Engineer: The target is the mini-circle protein, or possibly one domain of it, and the binder is an 84-residue minibinder.

Target sequence: MTGIDDTPPAWDERTQLTTFLDYARETARAKCVGVSSENARKVLLPGSPLMTMSGVINHLRWVEYYWFQVIFLGEEDRAPMTEEDPDREMRIAVDFPLTQLLDEYAEQSARYRELVAGNDLDERAVGTIRNGLHVDLRWILLHLTEETARHNGHLDILREMLDGTTGW

Starting binder: GTEEFLDWVERFIEEEIGDDDGALAEEIKRLYRHARAAVRNVKKFEAAGNEKMAKWFRERLAEALAKLRELIPEYQRRRGGRSS

This is the structural model for those sequences.
Amino acid sequence: MTGIDDTPPAWDERTQLTTFLDYARETARAKCVGVSSENARKVLLPGSPLMTMSGVINHLRWVEYYWFQVIFLGEEDRAPMTEEDPDREMRIAVDFPLTQLLDEYAEQSARYRELVAGNDLDERAVGTIRNGLHVDLRWILLHLTEETARHNGHLDILREMLDGTTGW
Amino acid sequence: GTEEFLDWVERFIEEEIGDDDGALAEEIKRLYRHARAAVRNVKKFEAAGNEKMAKWFRERLAEALAKLRELIPEYQRRRGGRSS
């Protein structure tokens, strides 16, 4: 199985979409290999104090929760973000060991992989986003790939600032 | 069973809630749609032999049904109706 790179085992749309998302997910986790919890919670960007490695991992975990459970499945939003603290997931991330954050992200990713495998890409979300839109599962996969890849860029920079490790 | 209860909830939404867009009314509509999606997913994953996902959705479904049983009488009480 080659699911840890962006080259899919088959070229149908579903396989390409899921391969790219999994690649982005694994890239995020791989960037954290060898990083201690103490280092993962360091503020390395003074102008963006919530942008820690732990913060980014926890943010990715809760963003996937939002899109799959709240929007696609219509569950009540029980994520830590609120109107009063829209970045709470990043703030509280430093209160947890990095290994726990990574394990939760991986466990959740595996569950959402199963969810995606069991649903059509054209399936419309139960919940809505702004303007009452019901996005489809295909759009959710595209959106999450884009967002995870963008945050992988943040992780690349943070890791290099922390200990000089490079690799995109 | 579950589908018979949800059929009843559907009629309750149509006949008692209607176009009410208040917070409680919207929450009942959301729970109903979520519960229906959960029923569909239980069936899909049972048919696929994926017991792990089927169980996960059964737990989601049970939670949604419990919440509907809590909120529907609350809605009726606020509208001057009494829950039985």
């Amino acid at each position: 199985m080659t699911g840890i790179d962006d080259t899919p085992p088959a070229w149908d749309e579903r396989t390409q979409l899921t391969t790219f998302l999994d690649y982005a997910r694994e890239t995020a986790r791989a960037k954290c290999v060898g990083v201690s919890s103490e280092n993962a919670r360091k503020v390395l960007l003074p102008g963006s104090p919530l942008m820690t490695m732990s913060g980014v991992i926890n943010h990715l975990r809760w963003v996937e929760y939002y899109w799959f459970q709240v929007i696609f499945l219509g569950e009540e939003d029980r994520a830590p973000m609120t109107e009063e603290d829209p970045d709470r997931e990043m703030r509280i991330a430093v209160d947890f060991p990095l290994t726990q954050l990574l394990d939760e992200y991986a466990e959740q990713s595996a569950r959402y992989r199963e969810l995606v495998a069991g649903n059509d890409l054209d399936e419309r979300a139960v919940g809505t986003i702004r303007n009452g839109l019901h996005v489809d599962l295909r759009w959710i996969l595209l959106h999450l790939t884009e967002e995870t890849a963008r945050h992988n860029g943040h992780l690349d920079i943070l890791r290099e600032m922390l200990d000089g490790t490079t690799g995109w | 069973g579950t589908e018979e209860f949800l059929d009843w909830v559907e009629r309750f939404i149509e006949e008692e809630i209607g176009d009410d867009d208040g917070a409680l009314a919207e929450e009942i509509k959301r729970l109903y749609r979520h519960a229906r999606a959960a029923v569909r997913n239980v069936k899909k994953f049972e048919a696929a032999g994926n017991e792990k996902m089927a169980k996960w959705f059964r737990e989601r479904l049970a939670e949604a049904l419990a919440k509907l049983r809590e909120l529907i009488p609350e809605y009726q009480r606020r509208r001057g109706g009494r829950s039985s």

What is the site like?

Analyst: The target's helices supply Gln69, Phe72, Leu73, Arg111, Glu114, Leu115 and Gly118, and its loops add Gly74, Glu75, Glu76, Arg78, Asn119, Glu123, Arg124 and Val126. The binder faces them with its second and third helices. All structures and outcomes here are a model's predictions, and real binding could differ.

Engineer: The first mutant changes the binder's Asn41 to Asp and Phe45 to Tyr. Asn41 hydrogen-bonds to target Asn119, and Phe45 rests against target Glu114 and Gly118. What happens?

Analyst: The pair is computed to be strongly unfavorable, with no reliable pose. Both shapes are roughly kept, so the added charge or hydroxyl may be responsible.

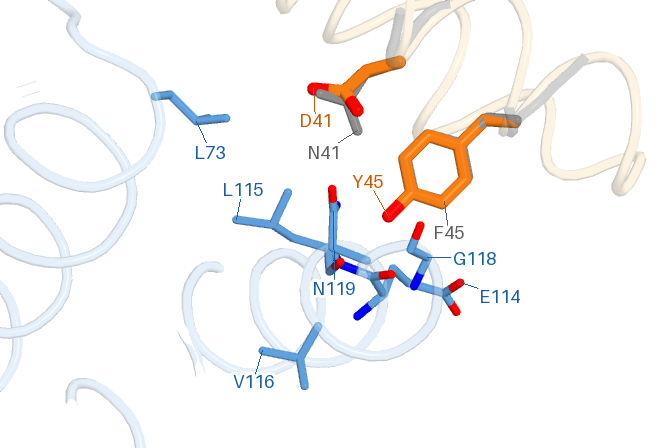
Asn41 to Asp and Phe45 to Tyr are overlaid on the starting pose near target Glu114, Gly118 and Asn119, with old side chains gray, new ones orange and target residues blue. Each close-up shows one of several predicted models, with close polar atoms joined by dashes; the discussion ignores those that don't recur across predictions.

Engineer: Next come Arg30 to Met, His34 to Ile, Arg40 to Val and Trp56 to Val. Arg30 and His34 hydrogen-bond to the target backbone at Gly74 and Leu73, respectively. Arg40 pairs with target Glu123, and Trp56 covers target Gln69, Leu73 and Arg111.

Analyst: This mutant is far less likely to bind, by the model, which cannot place it with confidence. Losing polar anchors and a large ring together probably costs too much.

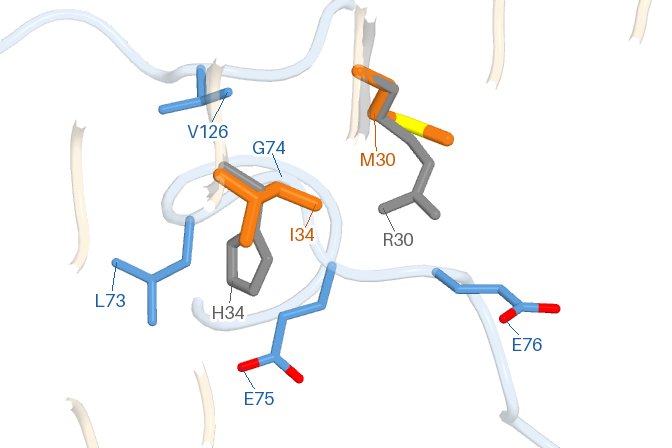
Arg30 to Met and His34 to Ile are overlaid on the starting pose beside target Leu73 through Glu76.

Engineer: What about Glu27 to Pro, Arg30 to Tyr, Arg40 to Pro and Phe57 to Ser? Glu27 sits near the like-charged target Glu76, and Phe57 touches target Leu73 and Leu115.

Analyst: They are computed to be very unfavorable, and the pose becomes uncertain. Proline lacks the backbone hydrogen a helix needs, so the second helix may be disrupted.

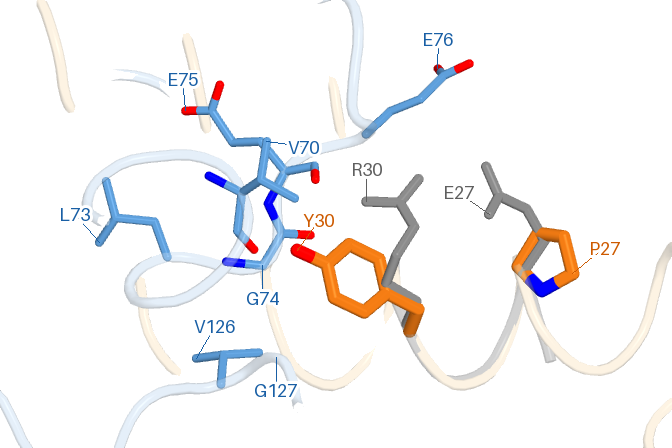
Glu27 to Pro and Arg30 to Tyr are overlaid on the starting pose near target Gly74 and Glu76.

Engineer: Take Lys44 to Tyr with Asn50 to Glu. The originals hydrogen-bond to target Asn119 and Glu114, respectively.

Analyst: Binding is much less likely, by the model, and no clear pose emerges. Glu50 may repel target Glu114, though Tyr44 could also contribute.

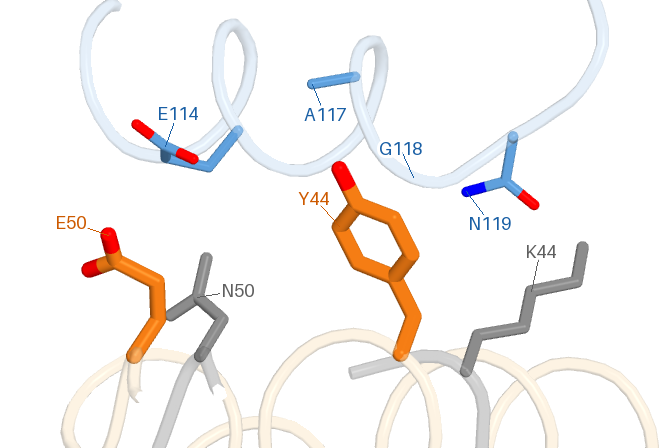
Lys44 to Tyr and Asn50 to Glu appear with target Glu114 and Asn119.

Engineer: And Arg33 to Met, Asn41 to Phe, Met53 to Phe and Phe57 to Tyr? Arg33 grazes target Val126, while Met53 lies against target Arg111, Glu114 and Leu115.

Analyst: The set is computed to be highly unfavorable, without a trustworthy pose. Rigid rings at 41 and 53 might fit poorly where slimmer side chains sat.

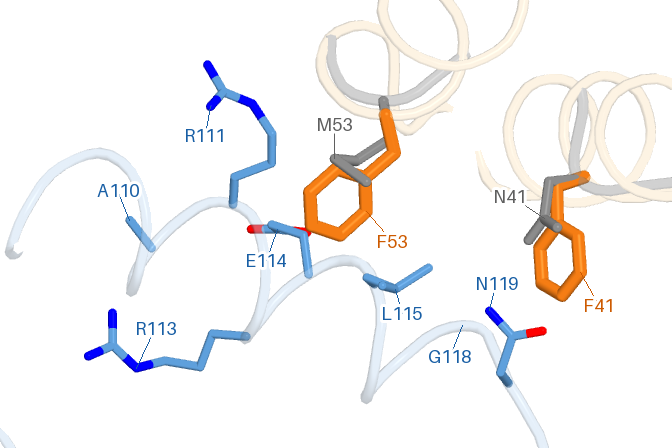
Asn41 to Phe and Met53 to Phe are overlaid on the starting pose near target Arg111, Leu115 and Asn119.

Engineer: Now Lys52 to Gln and Arg60 to Glu. Lys52 only brushes target Glu114, and Arg60 forms a salt bridge with target Glu75.

Analyst: By the model, the mutant is far less likely to bind. Glu60 faces target Glu75, turning attraction into repulsion, which is the probable cause. Gln52 makes no lasting contact, and binder Met53 leaves target Arg111.

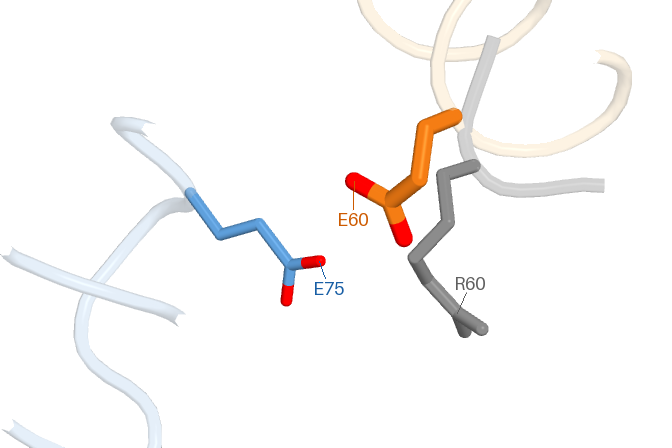
Arg60 to Glu is shown beside target Glu75.

Engineer: Consider Arg33 to Ile, Asn50 to Lys, Met53 to Lys and Glu63 to Gln. Of these, Glu63 forms a salt bridge with target Arg78.

Analyst: That combination is computed to be sharply unfavorable, leaving the pose unresolved. It removes a charge pair and puts a charge where methionine met target Leu115, and either could hurt.

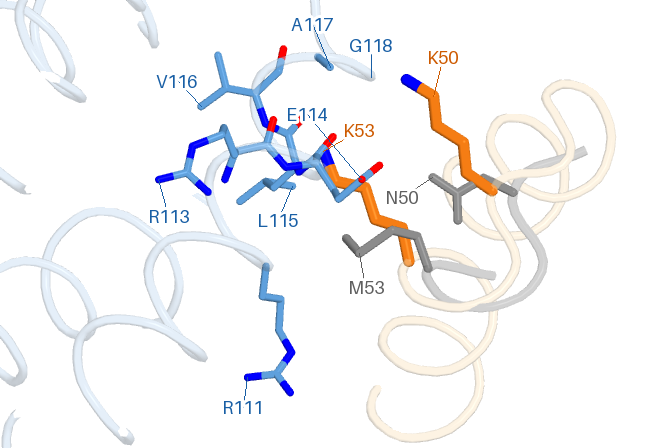
Asn50 to Lys and Met53 to Lys are overlaid on the starting pose near target Arg111, Glu114 and Leu115.

Engineer: How about Lys44 to Glu, Met53 to Glu, Trp56 to Pro and Arg60 to Met? Those residues reach target Asn119, Leu115, Gln69 and Glu75, in that order.

Analyst: They make binding far less likely, by the model, with no dependable placement. Added acids near target Glu114, a proline in the third helix and a lost salt bridge are all plausible causes.

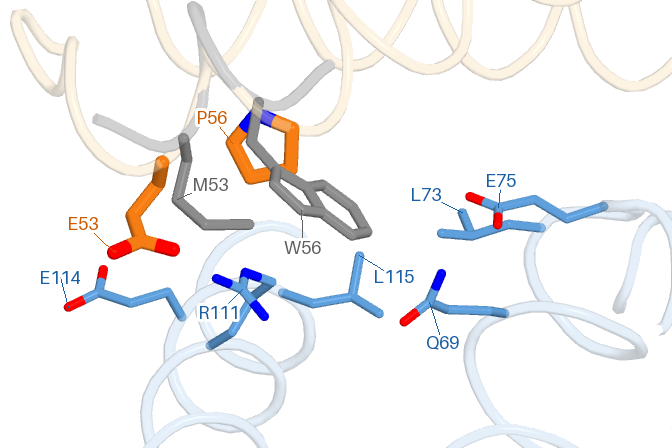
Met53 to Glu and Trp56 to Pro are overlaid on the starting pose near target Gln69, Arg111 and Glu114.

Engineer: Suppose Phe45 goes to Met and Trp56 to Phe, at the contacts around target Gly118 and Gln69, respectively.

Analyst: This is computed to be strongly unfavorable. Met45 only skims the target, and Phe56 keeps target Arg111 but loses Gln69 and Leu73. Binder Lys44 gains a backbone hydrogen bond, but Met53 slips off target Leu115. The broader original rings probably cover this surface better.

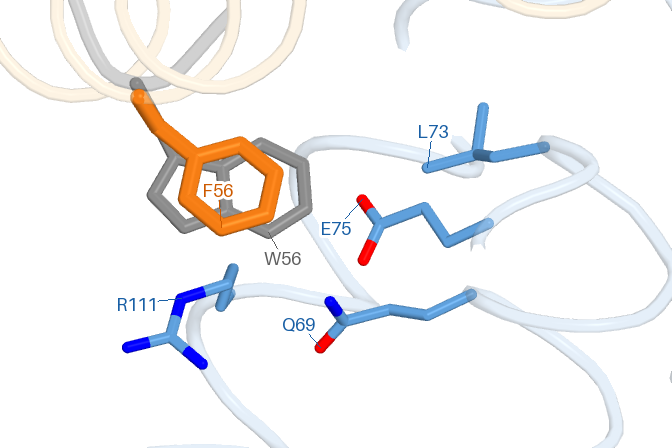
Trp56 to Phe is shown with target Gln69, Leu73 and Arg111.

Engineer: Then Arg30 to Lys and Met53 to Leu? Arg30 touches target Gly74 and Glu76, and Met53 touches target Arg111, Glu114 and Leu115.

Analyst: The model makes this mutant much less likely to bind and finds no secure pose. Charge and hydrophobicity are preserved, so side-chain reach or shape may matter.

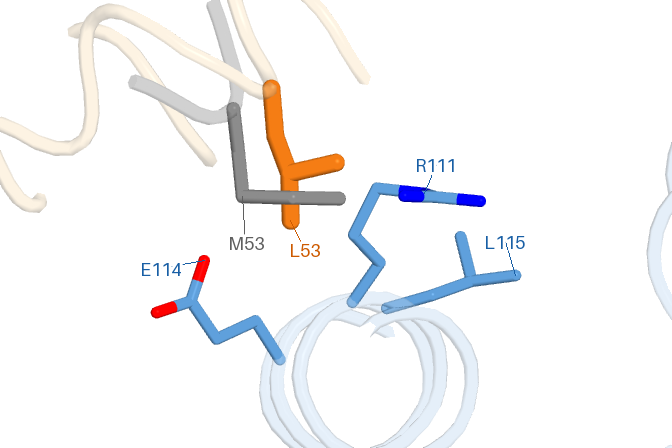
Met53 to Leu is shown with target Arg111, Glu114 and Leu115.

Engineer: What of Asn41 to Tyr with Trp56 to Met, replacing the partners of target Asn119 and Gln69?

Analyst: Together they are computed to be very unfavorable, and the binder's position is uncertain. A ring may crowd position 41, while methionine probably cannot match tryptophan's flat surface.

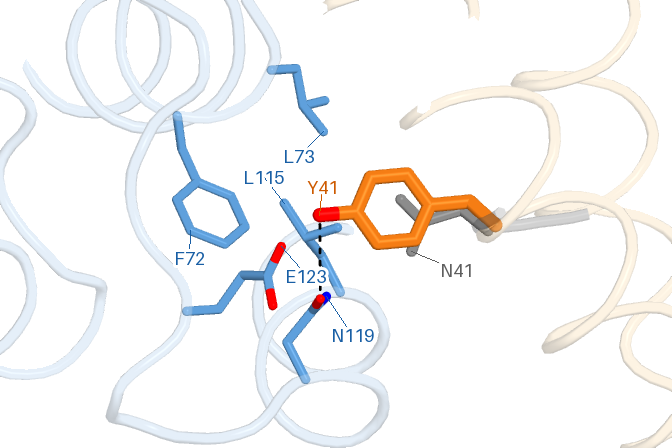
Asn41 to Tyr appears with target Leu73, Leu115 and Asn119.

Engineer: Next, His34 to Phe and Arg40 to Tyr. His34 bonds to the backbone of target Leu73, and Arg40 pairs with target Glu123.

Analyst: Binding becomes far less likely, by the model, with no convincing pose. Phenylalanine cannot donate that hydrogen bond and tyrosine lacks the positive charge, which may explain it.

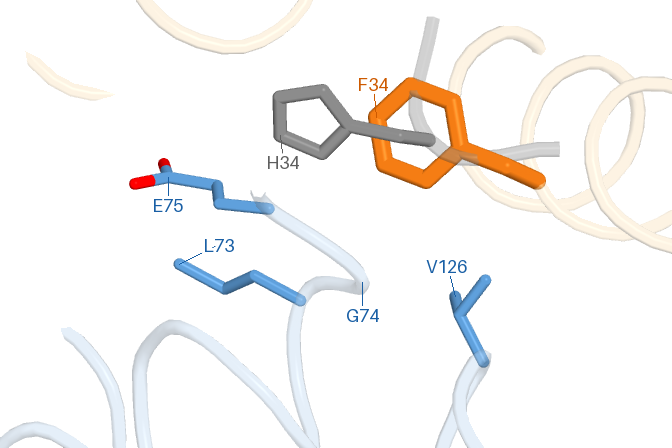
His34 to Phe appears with target Leu73, Gly74 and Glu75.

Engineer: And Ala37 to Met with Tyr75 to Phe? Ala37 just reaches target Val126, and the binder's Tyr75 has no regular target contact.

Analyst: The pair is computed to be favorable and becomes the running best. Met37 nestles against target Phe72, Leu73, Glu123 and Val126, plausibly filling space that alanine left empty. Binder Lys44 shifts its hydrogen bond from target Asn119 to the Gly118 backbone. Phe75 stays off the target, though an indirect effect is possible.

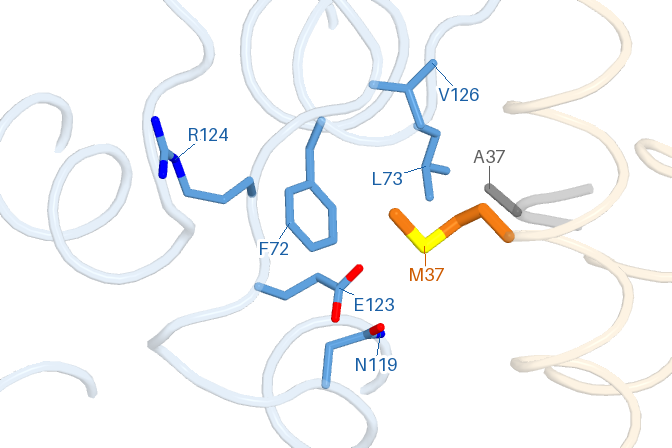
Ala37 to Met is shown among target Phe72, Leu73, Glu123 and Val126.

Engineer: On that background, take Asn41 to Phe and Phe45 to Leu. Asn41 bonds to target Asn119, and Phe45 meets target Glu114 and Gly118.

Analyst: The result is much less likely to bind than the running best, by the model, and lacks a reliable pose. The lost amide, the smaller side chain at 45, or both may be responsible.

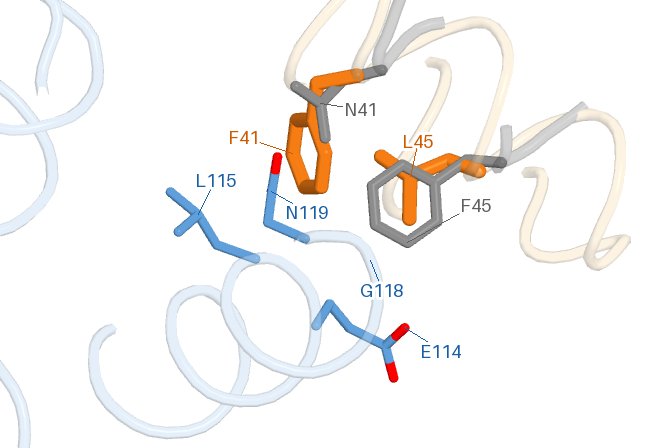
Asn41 to Phe and Phe45 to Leu appear with target Glu114, Gly118 and Asn119.

Engineer: What about Arg30 to Val, Met37 to Gln, Phe57 to Leu and Glu63 to Pro? The originals contact target Gly74, Phe72, Leu115 and Arg78, respectively.

Analyst: These are computed to be highly unfavorable. Val30 meets target Val126, Gln37 merely grazes target Asn119, and Leu57 and Pro63 have no lasting contact. The binder seems to shift, perhaps because it loses both the hydrophobic anchor at 37 and a salt bridge.

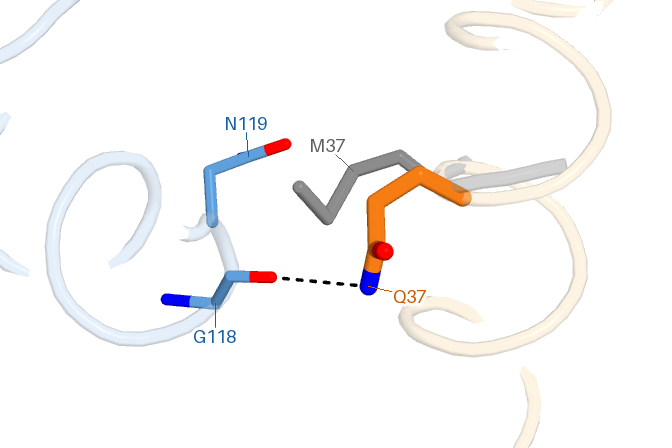
Met37 to Gln is shown near target Gly118 and Asn119, with the earlier binder overlaid on the new pose.

Engineer: Now His34 to Asn and Ala38 to Leu. His34 bonds to the backbone of target Leu73 and touches Gly74 and Glu75, while Ala38 has no consistent contact.

Analyst: This mutant is more likely to bind, by the model, and takes over as the running best. Asn34 keeps the backbone bond and touches target Gly74, and Leu38 brushes target Glu75. A compact donor beside a larger hydrophobic residue may fit better, though their effects cannot be separated.

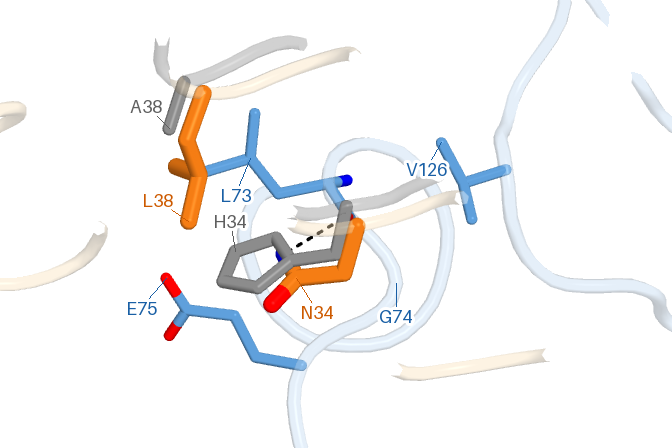
His34 to Asn and Ala38 to Leu appear with target Leu73, Gly74 and Glu75.

Engineer: Then Glu16 to Asn, Asn41 to Gln, Phe57 to Leu and Ser83 to Arg? Asn41 bonds to target Asn119, Phe57 touches target Leu73 and Leu115, and the others have no regular contact.

Analyst: The set is computed to be favorable and is carried forward as the running best. Gln41 keeps the bond and also reaches target Leu73, while Asn16, Leu57 and Arg83 make no lasting contact. Binder Leu38 now meets target Leu73, Phe45 gains target Leu115, and Lys44 bonds to target Asn119 again. This repacking may more than replace Phe57, but no single change can be credited.

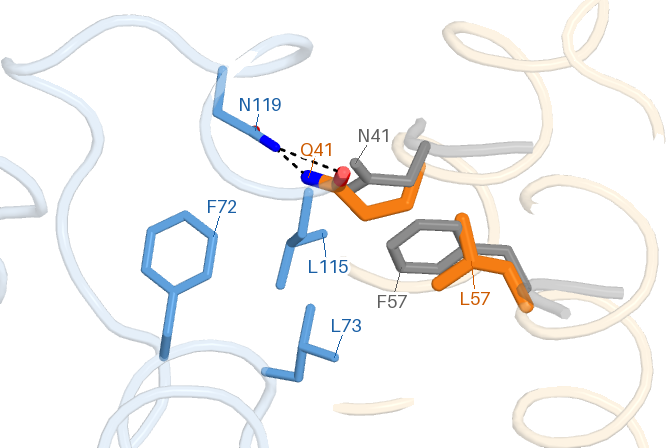
Asn41 to Gln and Phe57 to Leu appear with target Leu73, Leu115 and Asn119.

Engineer: How do Arg40 to Gln and Trp56 to Tyr fare? Arg40 pairs with target Glu123, and Trp56 now lies against target Gln69 and Arg111.

Analyst: They leave the mutant far less likely to bind, by the model. Tyr56 hydrogen-bonds to target Gln69 and keeps Arg111, but Gln40 hardly reaches target Glu123. Binder Leu38 loses target Leu73, and Arg60 nears the like-charged target Arg78. The new bond apparently cannot offset the lost salt bridge and smaller ring.

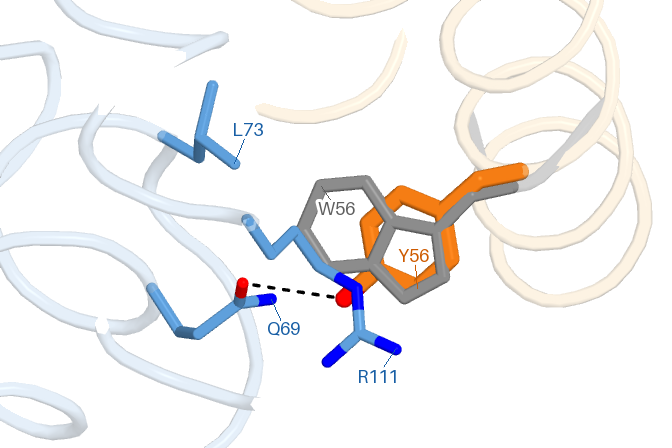
Trp56 to Tyr is shown with target Gln69, Leu73 and Arg111.

Engineer: Which design is best overall?

Analyst: The one carrying Glu16 to Asn, His34 to Asn, Ala37 to Met, Ala38 to Leu, Asn41 to Gln, Phe57 to Leu, Tyr75 to Phe and Ser83 to Arg. By the model, it is far more likely to bind than the start, and its interface is confidently predicted.

Final binder: GTEEFLDWVERFIEENIGDDDGALAEEIKRLYRNARMLVRQVKKFEAAGNEKMAKWLRERLAEALAKLRELIPEFQRRRGGRRS

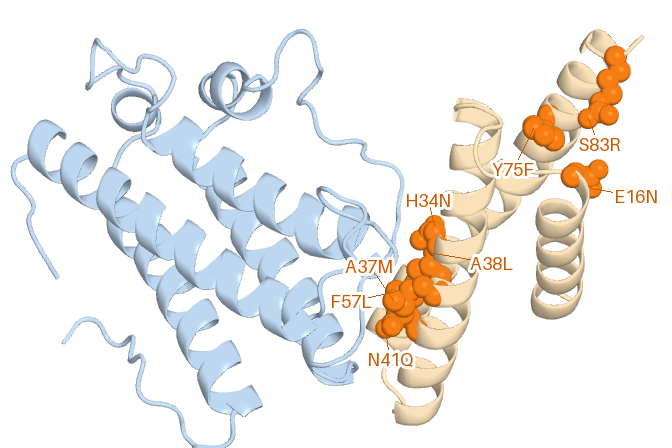
The final complex shows the target in pale blue and the binder in pale orange, with side chains that differ from the start as orange spheres.

Engineer: So what does this target want from a binder?

Analyst: The predictions favor hydrophobic cover for target Phe72, Leu73, Leu115 and Val126, supplied by binder Met37, Leu38, Phe45 and Met53, with Trp56 against target Gln69 and Arg111. Position 57 can do without a ring in that setting. They favor a hydrogen-bond donor at 34 for the target backbone, an amide at 41 and Lys44 for target Asn119, and Asn50 for target Glu114. Around the edge, binder Arg40, Arg60 and Glu63 complement target Glu123, Glu75 and Arg78.

They disfavor prolines in the binding helices, new acids facing target glutamates, rings at 41, smaller residues at 45 or 56, and broken salt bridges. Since every mutant combines changes, these preferences are inferences from groups of changes.